The target is an N-acetyltransferase from the Telluria group.

Target sequence: MAILAIRPYRPADFPAVAAVYDAAKLDEFQFEPARFTLLPLAQDGERLAAFAQCDVHVCTCYDAIIGFAAWSGDTLRALFVAPTARGRGVGRMLLEAVLGRLAGDVRVNVAASNQVAQGLYRSAGFVATGTVEQAYNGVPVVYTALLLARG

Starting minibinder sequence: MEYEFNIDEELDLEELKDDIKEEIILFFEVEGKKYIADLYVSKEPGKYYVRLRNGKGRFLANIDIGEVKDPEEAAKLVVEGAKEYSRRYEKQ

Co-folded model of the target and the binder:
Amino acid sequence: MAILAIRPYRPADFPAVAAVYDAAKLDEFQFEPARFTLLPLAQDGERLAAFAQCDVHVCTCYDAIIGFAAWSGDTLRALFVAPTARGRGVGRMLLEAVLGRLAGDVRVNVAASNQVAQGLYRSAGFVATGTVEQAYNGVPVVYTALLLARG
Amino acid sequence: MEYEFNIDEELDLEELKDDIKEEIILFFEVEGKKYIADLYVSKEPGKYYVRLRNGKGRFLANIDIGEVKDPEEAAKLVVEGAKEYSRRYEKQ
């Protein structure tokens, strides 16, 4: 019987967390018309700096890290599941763990074309509040700003 | 092992917050039923607080797992305790 556990991130987890990120990141852009080049987490100084400011929880199956979520303040900054671990509800488990740690409204930006992430957040009660344009590794991406109002 | 359950009163996390150093959430199944367990690690070595919930997140019981050396053993005792909870309180 497999037990899934969600626990706080520890610095020794970084190689496994980076591996999950590197394996999963570009899937959030799979329906974008542009092509994207991966910038590995360990080499993305801006993302590393943001990560260092976050609270992070990891999901493990036995000792293997198969997903993680990162947040700061009221904003979910990252939610990634290893491609090989998808279809087991890990994304929802991580999301609900983060929502249990936060008392008020929760915000997340999701690539507008990312149907899978849009479905996850909307099923948890998030609603669209606007759009923002950002870039990933030099390529523009339109994001939907999503809000879960709990206050 | 004979487990003790408190099915009437959920843990008061506000009262316990200064003693808790880590929170671990377990997801598992017992005989096809999904359970969630919150495993709170005390600052006091070997001490844990355990809250069992059903797969929808609703409180079922607090579980007394006794003094335990590490979180891996605690997780095993939680799963065994949930099995006993299911046998004792849930209809077949």

Every structure and binding outcome here comes from computation, not from measurement.

We begin with two replacements in the binder, K17R and V79A. K17, in the first helix, has no steady contact with the target, while V79, in the second, rests against the target's M1 and I3. The pair is predicted to strengthen binding and becomes the running best. A79 keeps both contacts and R17 makes none, though the binder's F27 loses its side-chain contact with the target's L4. A smaller residue at 79 may let the helix settle closer, but arginine could share the credit.

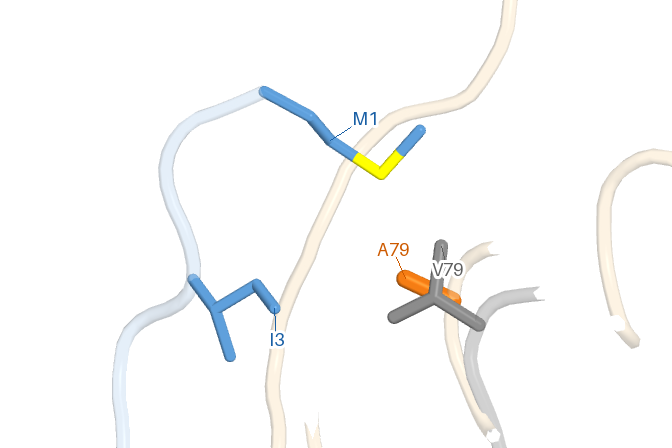
V79A beside the target's M1 and I3, with the old side chain gray, the new one orange and target residues blue. Only one of the repeated predictions is pictured each time, with dashes for its possible hydrogen bonds; only those that persist from model to model count as bonds in the text.

The next candidate combines F27T, F28L and A79L. F27, on the binder's first strand, makes a backbone hydrogen bond with the target's L4 and lies against its I6 and M93. F28 touches the target's I3, as does A79. The resulting binder is predicted to grip far less firmly than the running best, and cannot be placed reliably on the target. Shrinking two aromatic side chains while enlarging alanine probably spoils the hydrophobic fit.

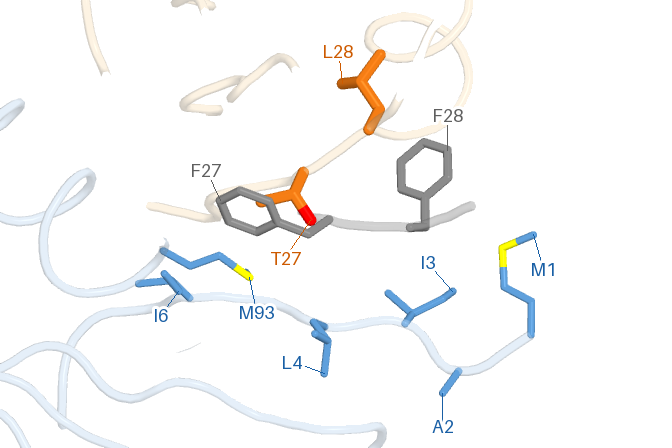
F27T and F28L with the target's M1, A2, I3, L4, I6 and M93.

Now come L13P, E22F and S86R. The binder's L13 and S86 are helix residues without steady target contacts. E22, on the first strand, leans on the target's P8 and forms a salt bridge with its R10. Against the running best, this candidate likely wins on predicted binding, and all three replacements carry forward. F22 gives up the salt bridge but stays against P8. Aromatic rings often sit well on proline, although P13 or R86 could be helping indirectly, without touching the target.

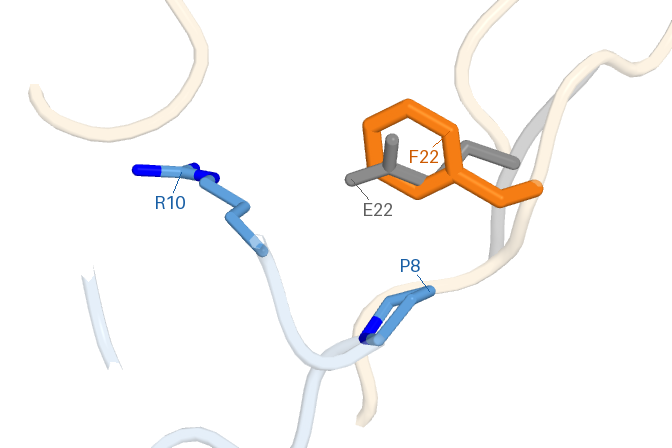
E22F with the target's P8 and R10.

I24T, E72L and K76I follow. The binder's I24 lies against the target's R7, E72 sits near the similarly charged target residue D63, and K76 just grazes the target's I3. Once these replacements are made, the modelled interaction is badly undermined. T24 hydrogen-bonds to the backbone of the target's I6, while L72 and I76 make no steady contact. The binder gains contacts with the target's H57 and R101, but F28 and A79 both lose the target's I3. That hydrophobic loss may outweigh the new contacts and the relief of charge repulsion.

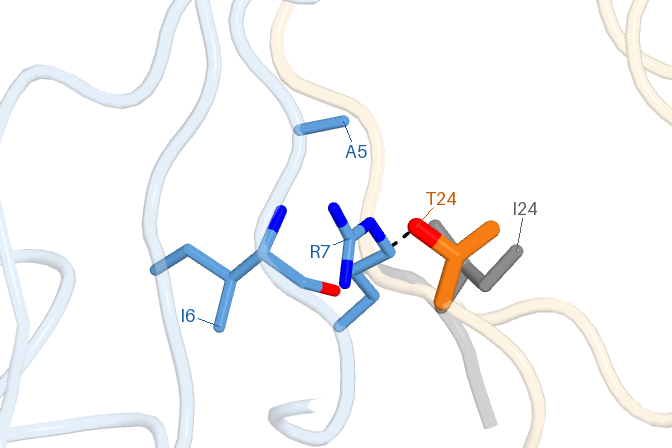
I24T with the target's A5, I6 and R7.

Another candidate pairs E23W with E72D. The binder's E23 only brushes the target's I6, R7 and P8, and E72 is the acid near its D63. Predicted affinity is diminished versus the running best. W23 reaches the target's G100 and R101, forming a backbone hydrogen bond with the latter, and the binder's F27 and R53 pick up the target's E96. D72 remains near the same negative charge. The contacts don't explain the decline, a reminder that touching more of a target need not help.

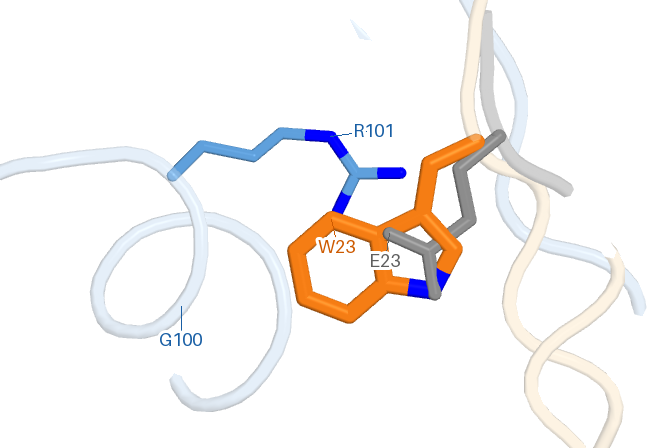
E23W with the target's G100 and R101.

I24W, F28I and E29L all alter the binder's first strand. The old residues meet the target's R7, I3 and, faintly, M1, respectively. The computed verdict is sharply reduced binding, with no trustworthy arrangement of the complex. Tryptophan may be too bulky beside the target's R7, or isoleucine a poor substitute for the ring at 28. These possibilities can't be separated here.

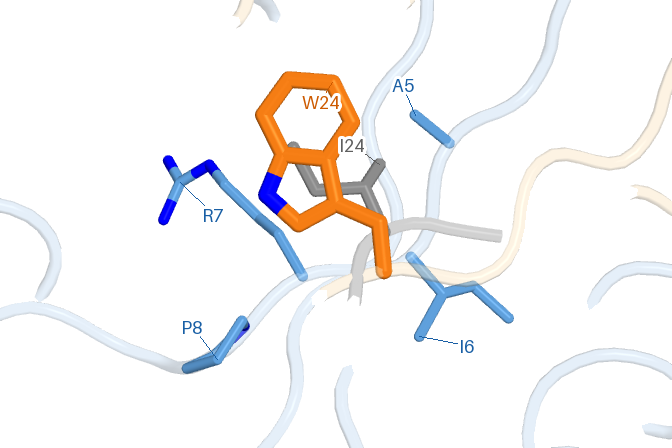
I24W with the target's A5, I6, R7 and P8.

Next are F27Y and A79M. The binder's F27 bonds to the backbone of the target's L4 and covers its I6 and M93, while A79 touches its M1 and I3. This combination greatly weakens predicted binding. Y27 keeps the old contacts and adds side-chain contact with L4, but M79 holds only I3. The binder's L26 loses the target's I3 and A5, and F28 loses I3 too. The long methionine may be pushing the target's N-terminal segment away from these residues.

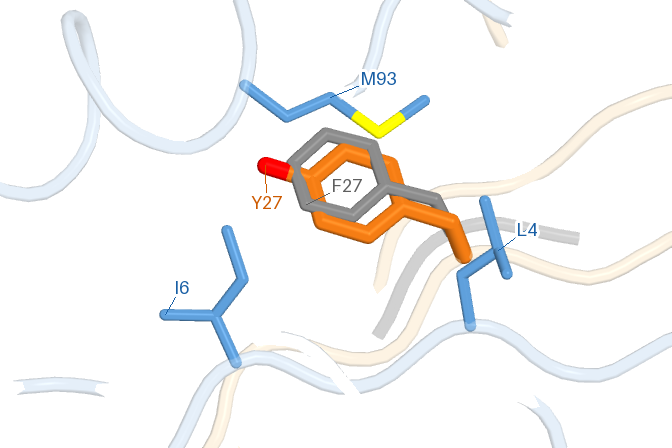
F27Y with the target's L4, I6 and M93.

F27Y appears again, now with F22E and A79V. In the running best, F22 rests on the target's P8, F27 on its I6 and M93, and A79 on its M1 and I3. The three yield a binder expected to grip less firmly. E22 restores the salt bridge with the target's R10, and Y27 preserves phenylalanine's contacts. V79 touches only I3, with the binder's E29 now meeting M1. Extra bulk at 79 is a plausible cost, as is tyrosine's polar hydroxyl in a greasy patch.

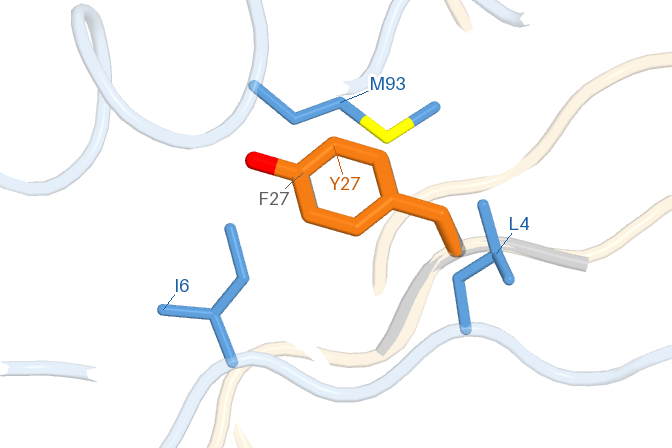
F27Y beside the target's L4, I6 and M93.

The following candidate joins F22E and A79V with K76E. The binder's K76 lightly touches the target's I3, near A79's contact with M1 and I3, and F22 lies on the target's P8. It likely loses to the running best on predicted binding. E22 again bridges to the target's R10, E76 has no steady contact, and V79 again cedes M1 to the binder's E29. Since this happens without tyrosine at 27, suspicion falls on the two shared replacements, though E76 may contribute.

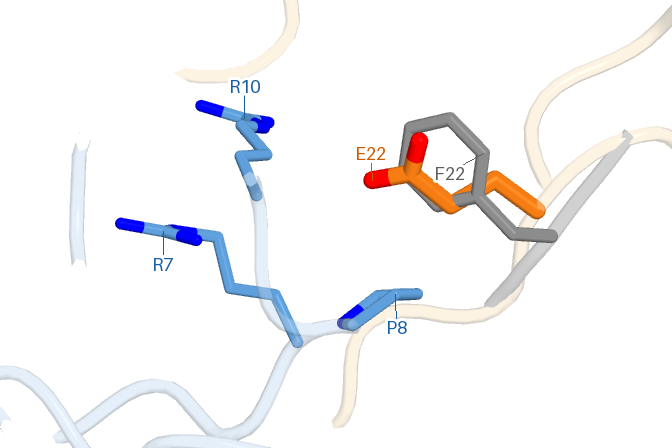
F22E with the target's R7, P8 and R10.

E23M, L26F and E29R return us to the first strand. The binder's L26 nestles against the target's I3 and A5, whereas E23 and E29 only skim the target. With these in place, the modelled interaction is severely undermined. M23 and R29 remain marginal, and F26 keeps only A5. The binder's F27 gains the target's L4, but F28 loses I3 and A79 loses M1. A rigid ring at 26 may not fit where leucine does, displacing its neighbours.

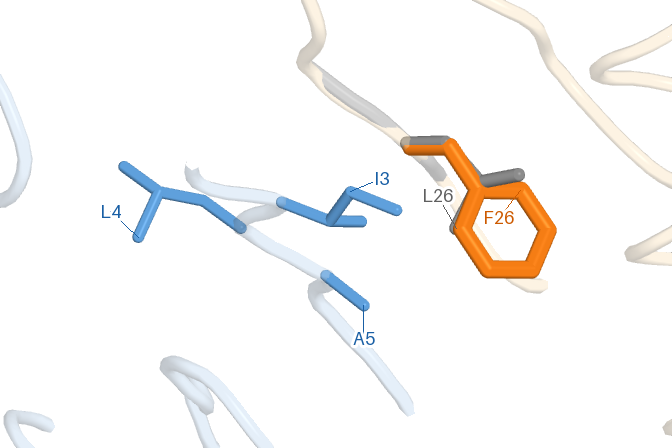
L26F with the target's I3, L4 and A5.

Consider F27Y together with Y48F and A79I. The binder's Y48, on the third strand, has no steady target contact. F27 covers the target's I6 and M93, and A79 its M1 and I3. Expected affinity falls below that of the running best. F48 stays out of contact and Y27 adds packing against the target's L4. I79 touches only I3, which the binder's L26 and F28 both lose. This resembles the methionine candidate and again suggests crowding at 79, although both also carry Y27.

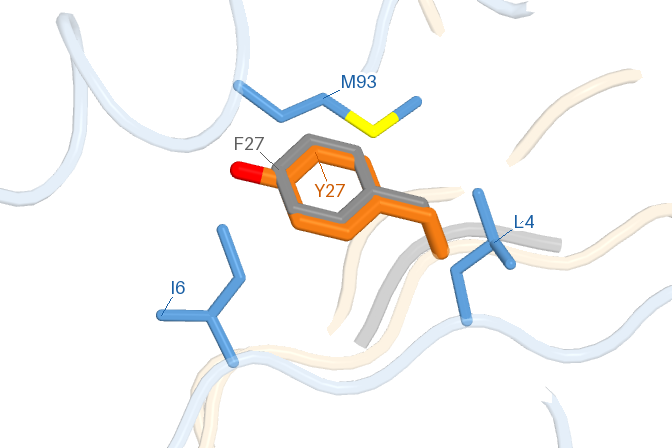
F27Y among the target's L4, I6 and M93.

L26Y and F27A change adjacent binder residues, the first touching the target's I3 and A5 and the second its I6 and M93. The predicted verdict is greatly reduced binding, and the binder finds no convincing position. Alanine can still make backbone hydrogen bonds but cannot cover the surface that phenylalanine does. Tyrosine at 26 may meanwhile be too large, as phenylalanine seemed to be.

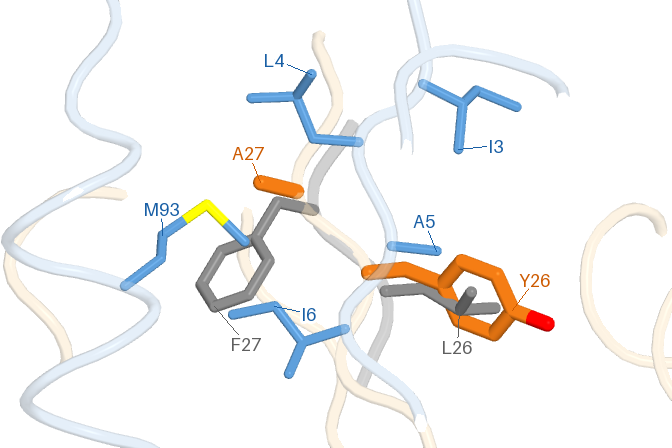
L26Y and F27A with the target's I3, L4, A5, I6 and M93.

E23R, E29D and A75V replace three binder residues that make only glancing contact: E23 with the target's I6, R7 and P8, E29 with its M1, and A75 with its I3. Together they weaken computed binding. R23 and D29 remain peripheral. V75 now presses on I3 and the binder's F28 gains M1, but A79 loses I3. Valine seems to take over a neighbour's contact instead of adding one, and the charge reversal at 23 could also matter.

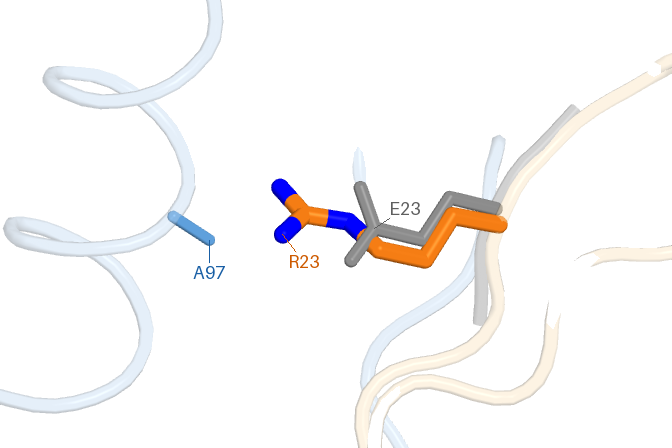
E23R with the target's A97.

Then come I25F, F27R and E72K. The binder's I25 hydrogen-bonds backbone to backbone with the target's I6 and touches its A97. F27 does likewise with L4 while covering I6 and M93, and E72 sits near the target's D63. This binder is predicted to grip much less firmly, with no dependable docking arrangement. Lysine could in principle complement D63, but a charged arginine on a hydrophobic patch and a larger residue at 25 probably overwhelm any benefit.

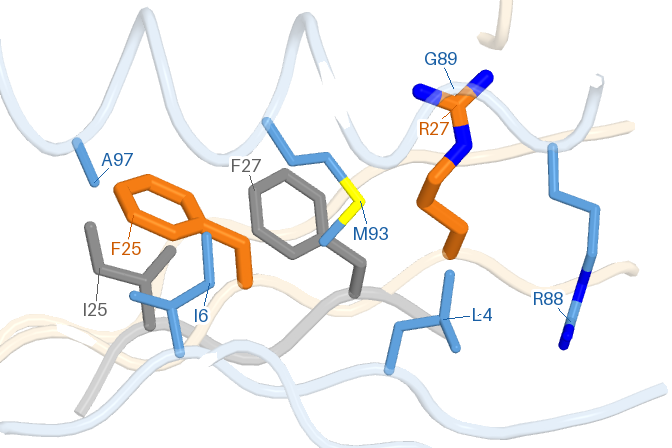
I25F and F27R with the target's L4, I6, R88, G89, M93 and A97.

F22W and F27W enlarge two binder rings, one resting on the target's P8 and the other on its I6 and M93. Against the running best, the pair likely loses on predicted binding by a wide margin. Both tryptophans keep the old contacts, including the backbone bond from position 27 to the target's L4. The contacts leave the drop unexplained, though the larger rings may fit less comfortably.

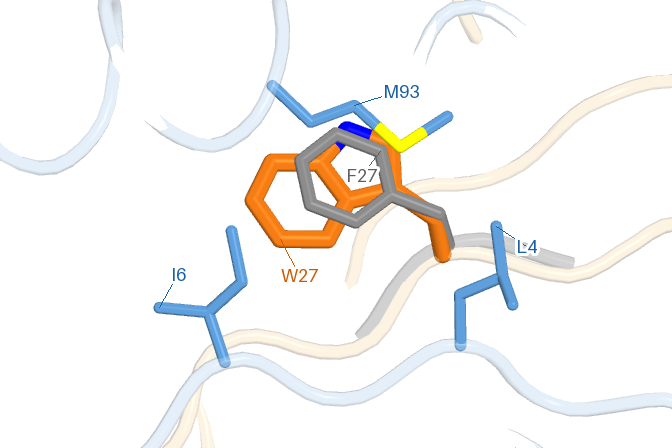
F27W with the target's L4, I6 and M93.

Another pairing is I25M with F28V. The binder's I25 meets the target's I6 and A97, and F28 meets its I3. Once both are replaced, the modelled interaction is deeply undermined and the binder's placement becomes uncertain. Methionine lacks the branching that makes isoleucine a good strand former, and valine has less reach than phenylalanine. Either could loosen the pairing between binder and target strands.

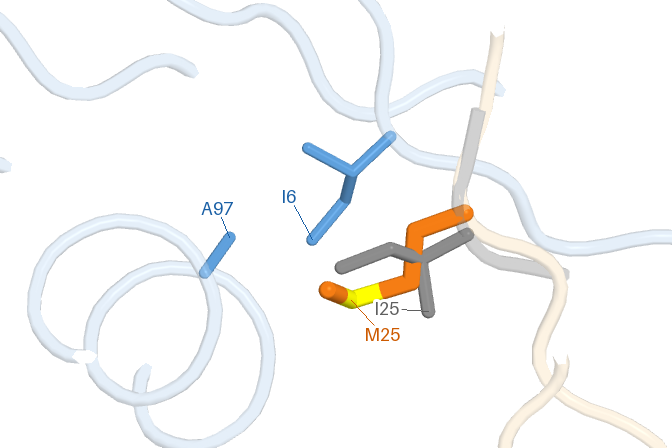
I25M with the target's I6 and A97.

F22E comes up again, this time with R87K. The binder's F22 lies on the target's P8, and R87, in the second helix, has no steady target contact. Predicted affinity is roughly retained, and the running best stays in place. E22 keeps P8 and regains the salt bridge with the target's R10, K87 makes no steady contact, and the binder's A79 loses the target's M1. Glutamate and phenylalanine thus appear comparable at 22. That makes A79V the likelier shared culprit in the earlier F22E candidates, and cautions against crediting E22F for its candidate's gain.

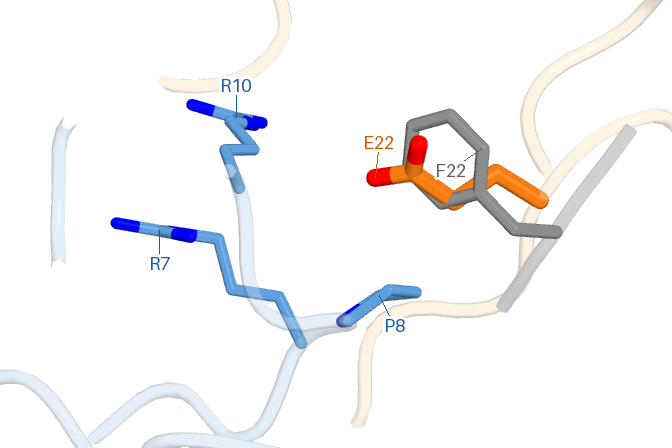
F22E beside the target's R7, P8 and R10.

The overall best design carries L13P, K17R, E22F, V79A and S86R. It is predicted to bind far better than the starting design, with a confidently modelled interface.

Final sequence: MEYEFNIDEELDPEELRDDIKFEIILFFEVEGKKYIADLYVSKEPGKYYVRLRNGKGRFLANIDIGEVKDPEEAAKLVAEGAKEYRRRYEKQ

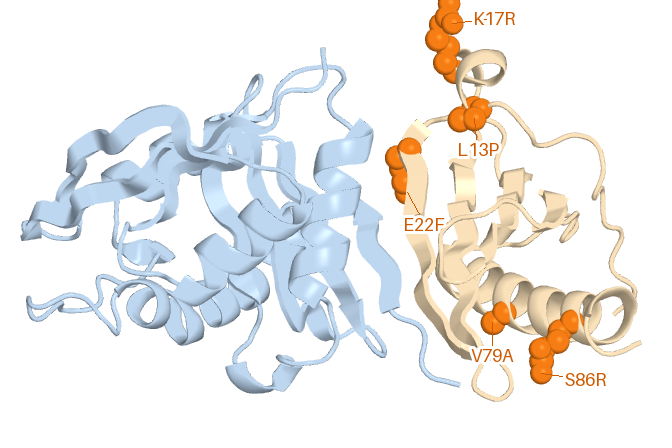
The whole final complex, with the target pale blue, the binder pale orange and side chains that differ from the start as orange spheres.

For this target, the predictions favor a binder strand that pairs with the target's N-terminal strand, with backbone hydrogen bonds from binder I25 to target I6 and from binder F27 to target L4. Hydrophobic side chains complete the fit: isoleucine at 24 against the target's R7, isoleucine at 25 against A97, leucine at 26 against I3 and A5, phenylalanine at 27 against I6 and M93, and phenylalanine at 28 against I3. The binder's V30 adds contact with the target's M1. Position 22, by the target's P8, appears to accept phenylalanine or glutamate, while 79 seems best kept as small as alanine beside M1 and I3.

The predictions argue against larger residues at 79, aromatic rings at 26, and any of the tested substitutes at 24, 25, 27 and 28, though all were tried alongside other replacements. Candidates that remove the like-charge pairing with the target's D63, or reach for its R101, show no predicted gain. What the models favor most is an intact strand pairing, with snug hydrophobic packing around the target's I3.